# Editing a minibinder against a universal stress protein

The target was a universal stress protein from *Escherichia*. Its binding site centered on a strand near the C-terminus, flanked by helices and loops. All effects on binding described here, like the structures behind them, were computed rather than measured.

Target sequence: MIYKNIAVAVAGQDDDTILINKARALAEQNDAYLTIIHIDDINEKMGHGIYMPSCEDVIYGIRTHNREHIQKLASDICNKKLKIRIVPGEMPLSLVKVVNEEQCDLLICGHHQSFIHKLLPSCRELINSLSVNILVIPLP

Starting binder, 67 residues: SELVILFHRRDDIPAIARVAASHLGRDPREVERAIEEAVREAGASSPGRFLILFDTDRGELRAVTVN

Co-folded model of the target and the binder:
């Protein structure tokens, strides 16, 4: 069976372009829908139990930048089969929720090569929570 | 660097092999056969999910059952 609903999870990083372009090519080859997913976990990353009101402006700026970045990358894609889901939440649970909501049958993620051995324990929760096939692509 | 593939059933092998081969720039049938061989070596008697690790630097592929 050919994949029909491909998801790609992007982190709001400089190498999102590489991952999105690979996912687009795979979706086109399979004549599949593509959902670009970004889980906005900035509150989790910046939350340390210390409330700082000035952090709200920084968080807003980061979220706006990430949203604009992803939307720009997606604007170059033929839009008949493209969705963008930018969802506040925590990894991996929020990602699992979106993948299930969109009925995806393949999830594409990226990893840095030096990161893979540290990532395997974290990926266990994702692996155990999802019933979809997962392709993790090494990024420069 | 490693391409990591997780799939849940042997019936998924042709589909994931095609996608992996496209990324790797290789023949899909070659990748499919390599995945099938690695799965056979890792545990023909083990049901469950398979993690395929493709070491692009060494051209090596190995399978590990996840459960």
């Amino acid at each position: 069976m050919i994949y029909k609903n491909i998801a790609v999870a992007v982190a709001g990083q400089d190498d999102d372009t590489i991952l999105i372009n690979k996912a687009r090519a795979l979706a086109e080859q399979n004549d599949a829908y593509l959902t670009i997913i970004h889980i906005d976990d900035i509150n989790e990353k910046m939350g340390h139990g210390i409330y700082m009101p000035s952090c709200e402006d920084v968080i807003y700026g980061i979220r706006t930048h990430n949203r604009e970045h992803i939307q720009k990358l997606a604007s170059d894609i033929c839009n008949k089969k493209l969705k963008i889901r930018i969802v506040p939440g925590e990894m991996p649970l929020s990602l699992v929720k979106v993948v299930n909501e969109e009925q995806c049958d393949l999830l594409i993620c990226g990893h840095h090569q030096s990161f893979i051995h540290k990532l395997l324990p974290s990926c266990r929760e994702l692996i155990n929570s999802l019933s979809v096939n997962i392709l993790v692509i090494p990024l420069p | 660097s490693e391409l990591v593939i997780l799939f849940h059933r042997r019936d998924d092998i042709p589909a994931i092999a095609r996608v992996a081969a496209s990324h790797l720039g290789r023949d899909p049938r070659e990748v499919e056969r390599a995945i099938e061989e690695a799965v056979r070596e890792a545990g023909a008697s083990s049901p469950g999910r398979f993690l395929i690790l493709f070491d692009t630097d060494r051209g090596e592929l190995r399978a590990v059952t996840v459960n």

The binder's first strand paired with target I134 and V136, while its first helix lay against target M1, Y3 and L26. Each variant was made from, and compared with, the current lead, the best design so far. Edited positions always belong to the binder.

## A to I at position 15, I to V at position 16

Together, these helix edits were predicted to diminish binding sharply. A15 had rested against target M1 and Y3, and I16 against Y3. The variant could not be placed reliably, leaving the responsible edit unknown.

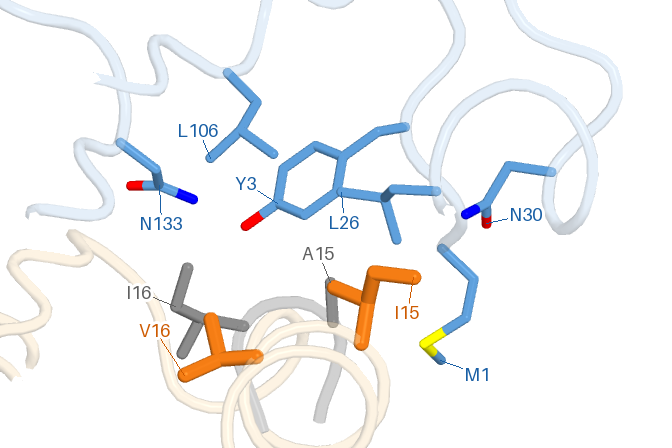
Positions 15 (A to I) and 16 (I to V), with old side chains gray, new ones orange, and target residues including M1 and Y3 blue. Throughout, dashed lines are the polar contacts of just the one model drawn; only those that persist from model to model count as bonds in the text.

## A to W at position 15

Tryptophan greatly diminished predicted binding. No dependable pose emerged, but its large ring probably could not fit where alanine's methyl group had met target M1 and Y3.

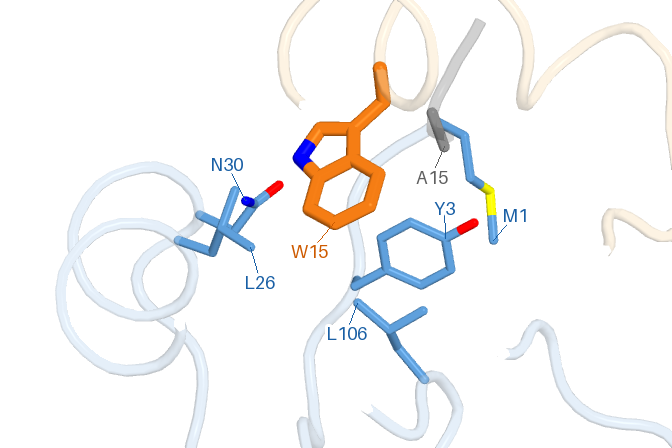
A to W at position 15, near target M1, Y3 and L26.

## A to Y at position 15

Tyrosine was predicted to diminish binding, though less severely than tryptophan. Placement was again uncertain, consistent with limited room beside target M1 and Y3.

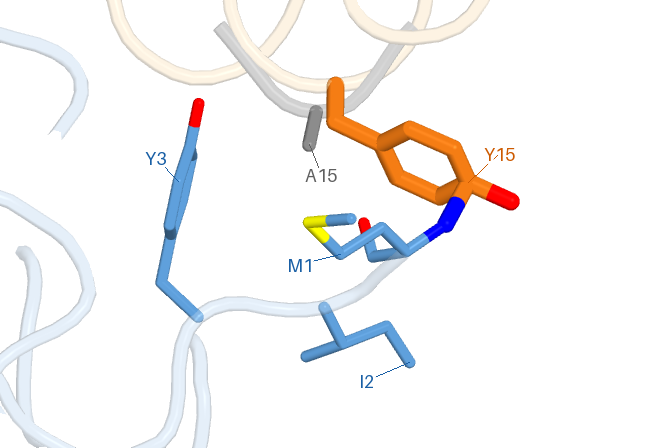
A to Y at position 15, beside target M1, I2 and Y3.

## L to Y at position 3

Predicted binding fell steeply with this strand edit. L3 had nestled against target L135, I137 and P138. That nonpolar patch may suit leucine better than a larger, hydroxyl-bearing ring, although no trustworthy pose showed this.

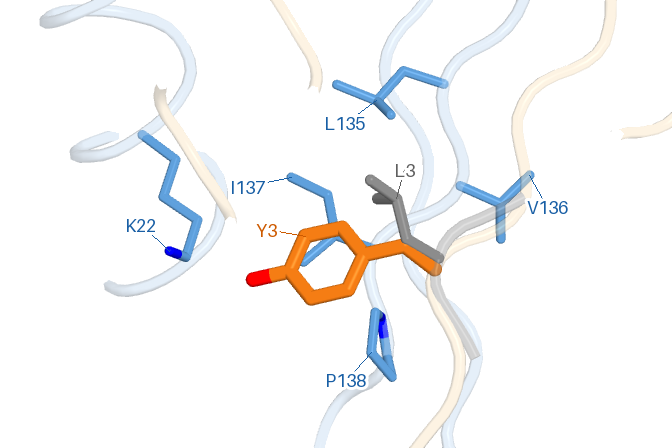
L to Y at position 3, near target L135, I137 and P138.

## L to K at position 3

Lysine was expected to diminish binding greatly. The complex was uncertain, but a charge would plausibly be costly to bury against the same nonpolar patch.

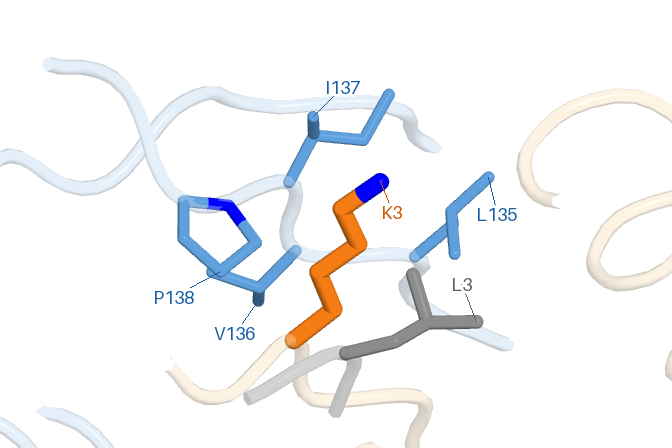
L to K at position 3, alongside target L135 through P138.

## I to W at position 5, D to T at position 57

This pair diminished computed binding. Strand residue I5 had touched target L135, whereas loop residue D57 had no consistent partner. Crowding by tryptophan was a reasonable suspect, but the variant gave no reliable structure.

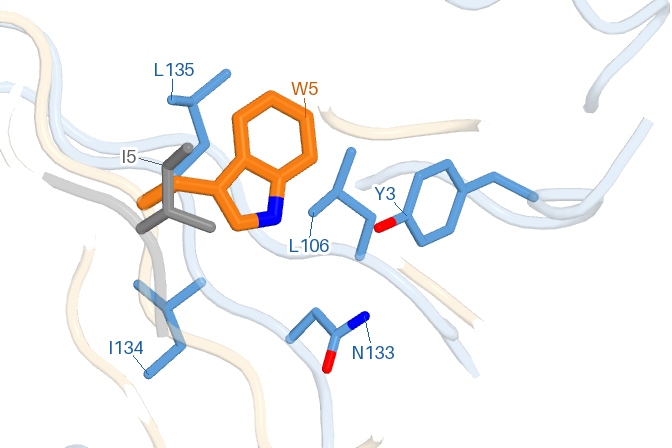
I to W at position 5, near target Y3 and L135.

## E to D at position 2

Shortening this acidic side chain was predicted to boost binding, and the variant became the current lead. E2, in the first strand, had made a backbone hydrogen bond to target H111; D2 only grazed H111 and nearby residues.

Elsewhere, binder I16 gained a backbone hydrogen bond to target Y3 and binder L53 met target I116, while binder H8 lost its packing against target V132. The benefit may have come from a small shift of the whole binder.

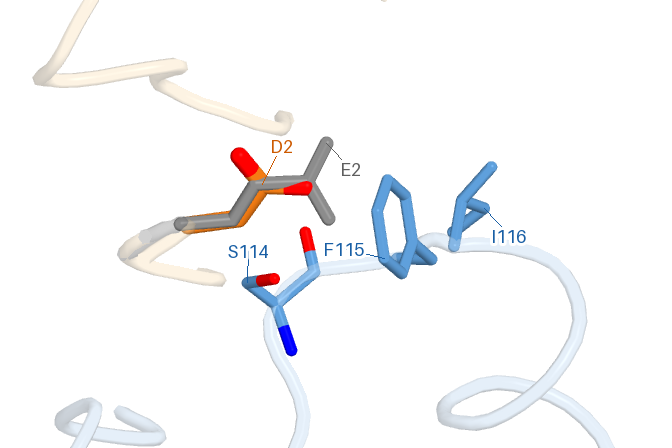
E to D at position 2, beside target S114, F115 and I116.

## L to I at position 53, T to S at position 65

These conservative strand edits were predicted to diminish binding. I53 lost leucine's contact with target I116, and neither residue at position 65 engaged the target steadily. Binder I16 also lost its bond to target Y3, so the cost may have been spread out.

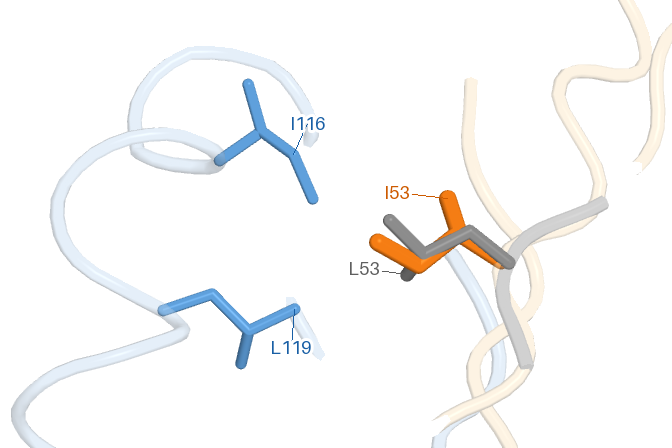
L to I at position 53, near target I116 and L119.

## H to Q at position 8

Modelled binding diminished with this loop edit. H8 had hydrogen-bonded to the backbone of target S131 and V132, whereas Q8 merely brushed S131 and N133. Those missing bonds, along with lost packing between binder L51 and target L120, probably contributed.

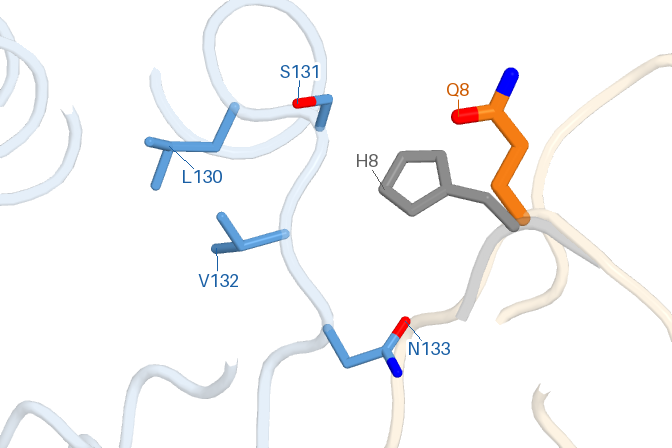
H to Q at position 8, beside target L130 through N133.

## L to Q at position 6, N to M at position 67

The combination was predicted to diminish binding. Q6 kept leucine's contacts with target I127 and I134 and added a hydrogen bond to the V132 backbone, while terminal M67 reached I127. However, contacts with target P138, N133 and Y3 were lost elsewhere. The new bond may not have repaid the cost of putting an amide among nonpolar residues.

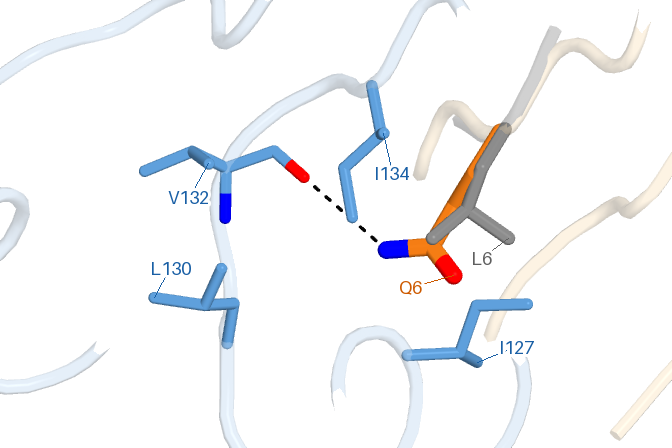
L to Q at position 6, near target I127, V132 and I134.

## S to V at position 1, R to V at position 62

A large drop in predicted binding followed. S1 had leaned on target P138, and R62, in the third strand, had scarcely reached target I116. These modest contacts did not explain the drop, and the variant's placement was unresolved.

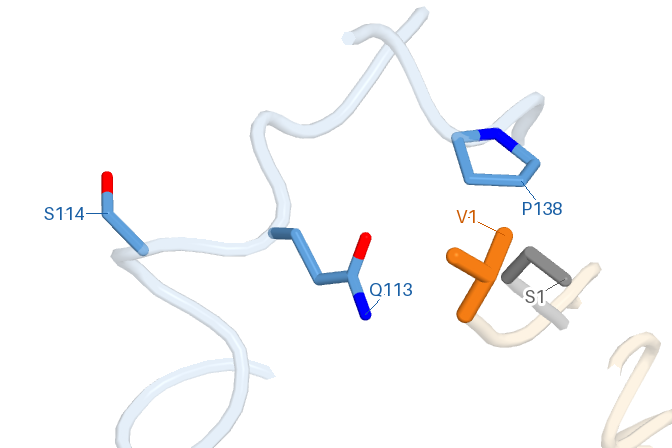
S to V at position 1, near target Q113, S114 and P138.

## S to A at position 1, R to K at position 49

These loop edits were predicted to diminish binding strongly. R49 had contacted target I127 and N128 and hydrogen-bonded to the I127 backbone; K49 kept only the packing against I127. Lysine's amine apparently could not replace arginine's broader guanidinium group. A1 also loosened the contact with target P138, so either edit could have mattered.

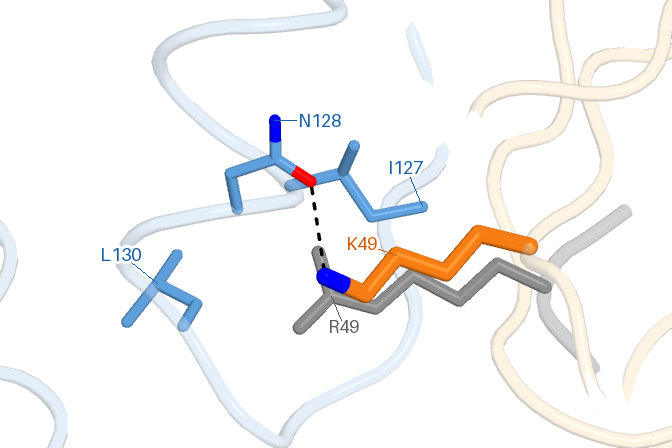
R to K at position 49, beside target I127, N128 and L130.

## L to V at position 6, D to Y at position 11

Computed binding diminished in this variant. V6 preserved the contacts with target I127 and I134, and helix position 11 had no steady partner before or after. The shorter valine may have filled the space less well, but the contacts gave no clear explanation.

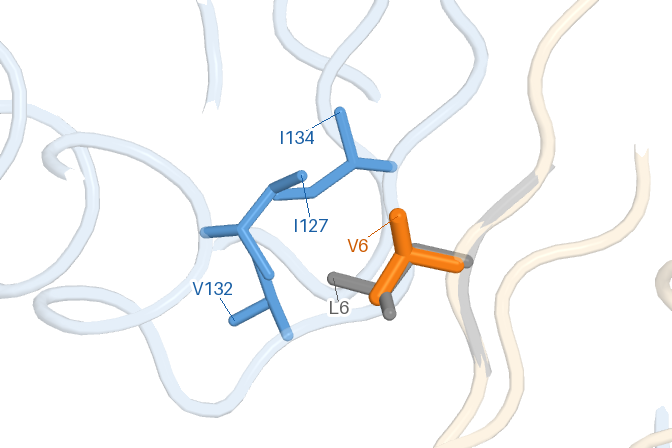
L to V at position 6, near target I127, V132 and I134.

## L to E at position 3, H to A at position 23

The two edits were expected to diminish binding. E3 gave up leucine's nonpolar patch and only skimmed target P138. In the helix, A23 lost histidine's packing against target K22 and I137. Both positions thus withdrew from I137, a plausible source of the loss.

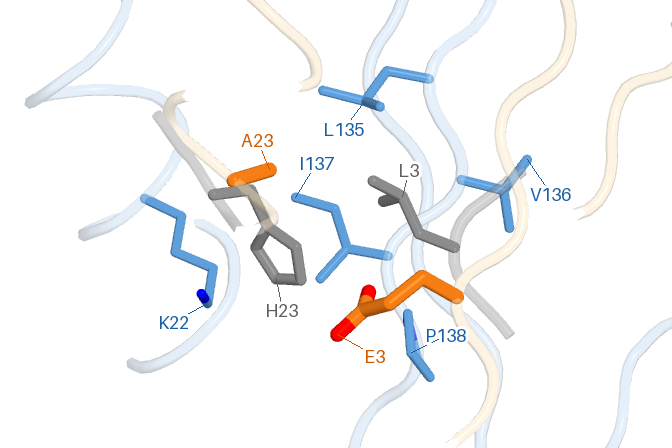
Positions 3 (L to E) and 23 (H to A), near target K22, I137 and P138.

## V to Y at position 4, H to L at position 8

This pairing diminished predicted binding severely. V4 had sat against target L119 and V136, where tyrosine may have been too bulky, and leucine's side chain could not replace the hydrogen bonds of H8. Without a credible pose, neither explanation could be singled out.

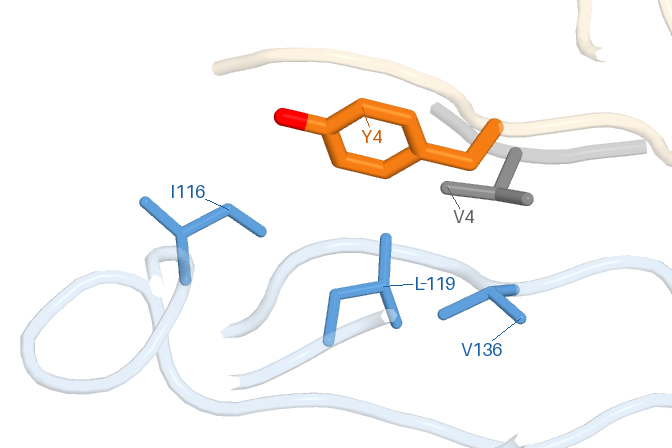
V to Y at position 4, near target I116, L119 and V136.

## D to L at position 12, A to V at position 15

These helix edits were predicted to diminish binding greatly. D12 had contacted the polar target N133, and the variant found no convincing placement. The result fit a tight space at position 15, though losing aspartate could also have hurt.

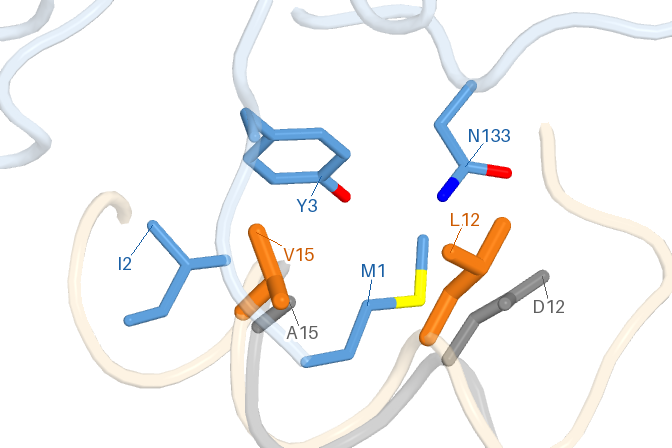
Positions 12 (D to L) and 15 (A to V), overlaid on the current lead's pose near target M1, Y3 and N133.

## F to L at position 7, H to Q at position 8

Together, these edits were predicted to boost binding greatly, and both joined D2 in the current lead. Where H8 had bonded to the backbone of target S131 and V132, Q8 bonded to that of I127, L130 and V132, and its own backbone bonded to N133. Binder L6 also reached target C123, and binder D12 hydrogen-bonded to target N133.

Strand residue L7, like F7, hardly met the target. Yet glutamine alone had diminished predicted binding in the same lead, so the smaller neighbor probably let Q8 settle into the target's loop.

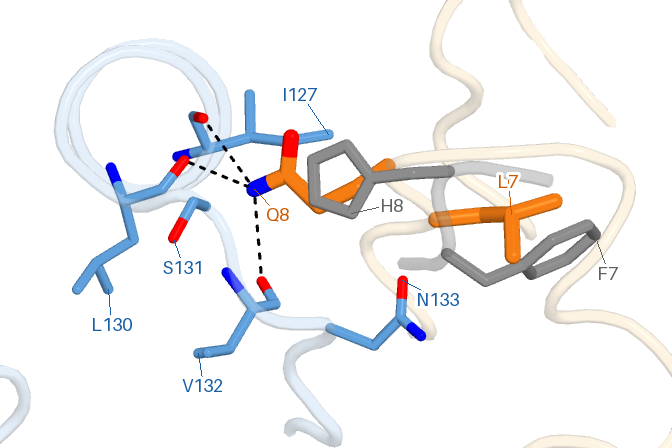
Positions 7 (F to L) and 8 (H to Q), beside target I127 and L130 through N133.

## Q to W at position 8, T to Q at position 65

Predicted binding diminished sharply. W8 kept contact with target S131 and N133 but lost glutamine's bonds to the backbone of I127, L130 and V132. That seemed the likelier cause, since strand position 65 lost only a faint contact with target R124.

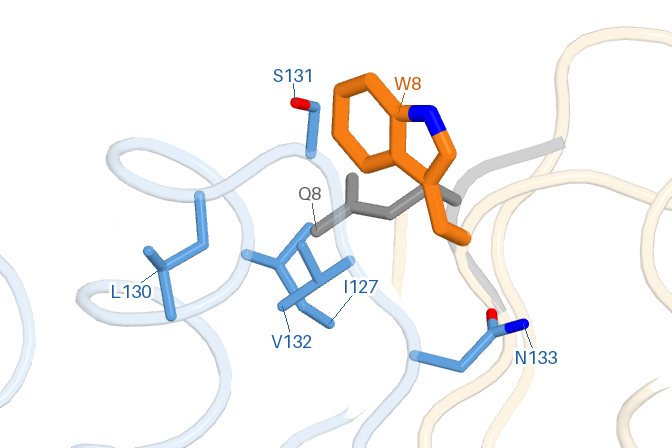
Q to W at position 8, near target I127, L130 and V132.

## H to V at position 23, L to I at position 53

This variant was predicted to boost binding, and both edits were kept. V23 retained target I137 and traded K22 for the nonpolar L26. I53 packed against target I116 and L120, where L53 no longer held a steady contact. Binder T65 gained a backbone hydrogen bond to target R124, while binder L3 and V4 lost some packing.

Better hydrophobic fit was a plausible reason, but neither edit was tested alone, and I53 had earlier appeared in a variant with weaker predicted binding.

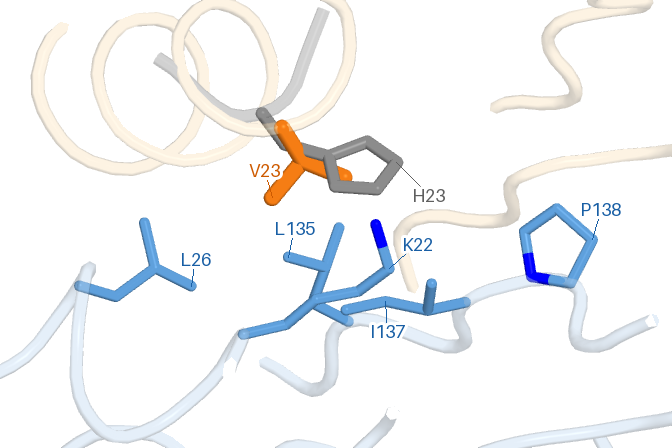
H to V at position 23, near target K22, L26 and I137.

## What this target wants from a binder

The best design overall carried D2, L7, Q8, V23 and I53: SDLVILLQRRDDIPAIARVAASVLGRDPREVERAIEEAVREAGASSPGRFLIIFDTDRGELRAVTVN

It was predicted to bind far better than the starting design, with a confidently modelled interface.

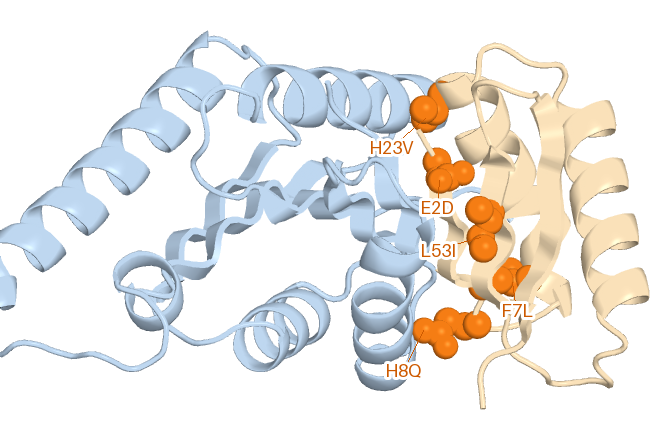
The whole final complex, with the target pale blue, the binder pale orange, and changed side chains as orange spheres.

The predictions favored a binder strand paired with target I134 and V136, with aliphatic L3, V4 and L6 covering nonpolar surface and a short aspartate at position 2. Beside it, they favored side chains that donate hydrogen bonds to the target's backbone: arginine at position 49, and glutamine at position 8 when accompanied by L7.

Along the binder's helix, the preferred pattern was polar D12 by target N133, small A15 against target M1 and Y3, and nonpolar I16, V19 and V23 across target Y3, L26 and I137. On the other flank, binder L51 and I53 covered the target helix from I116 to I127.

The predictions argued against enlarging position 15, placing a charge or tyrosine at position 3, and, less certainly because the edits were paired, bulky aromatics at positions 4, 5 and 8 or replacing S1, L6 or R49.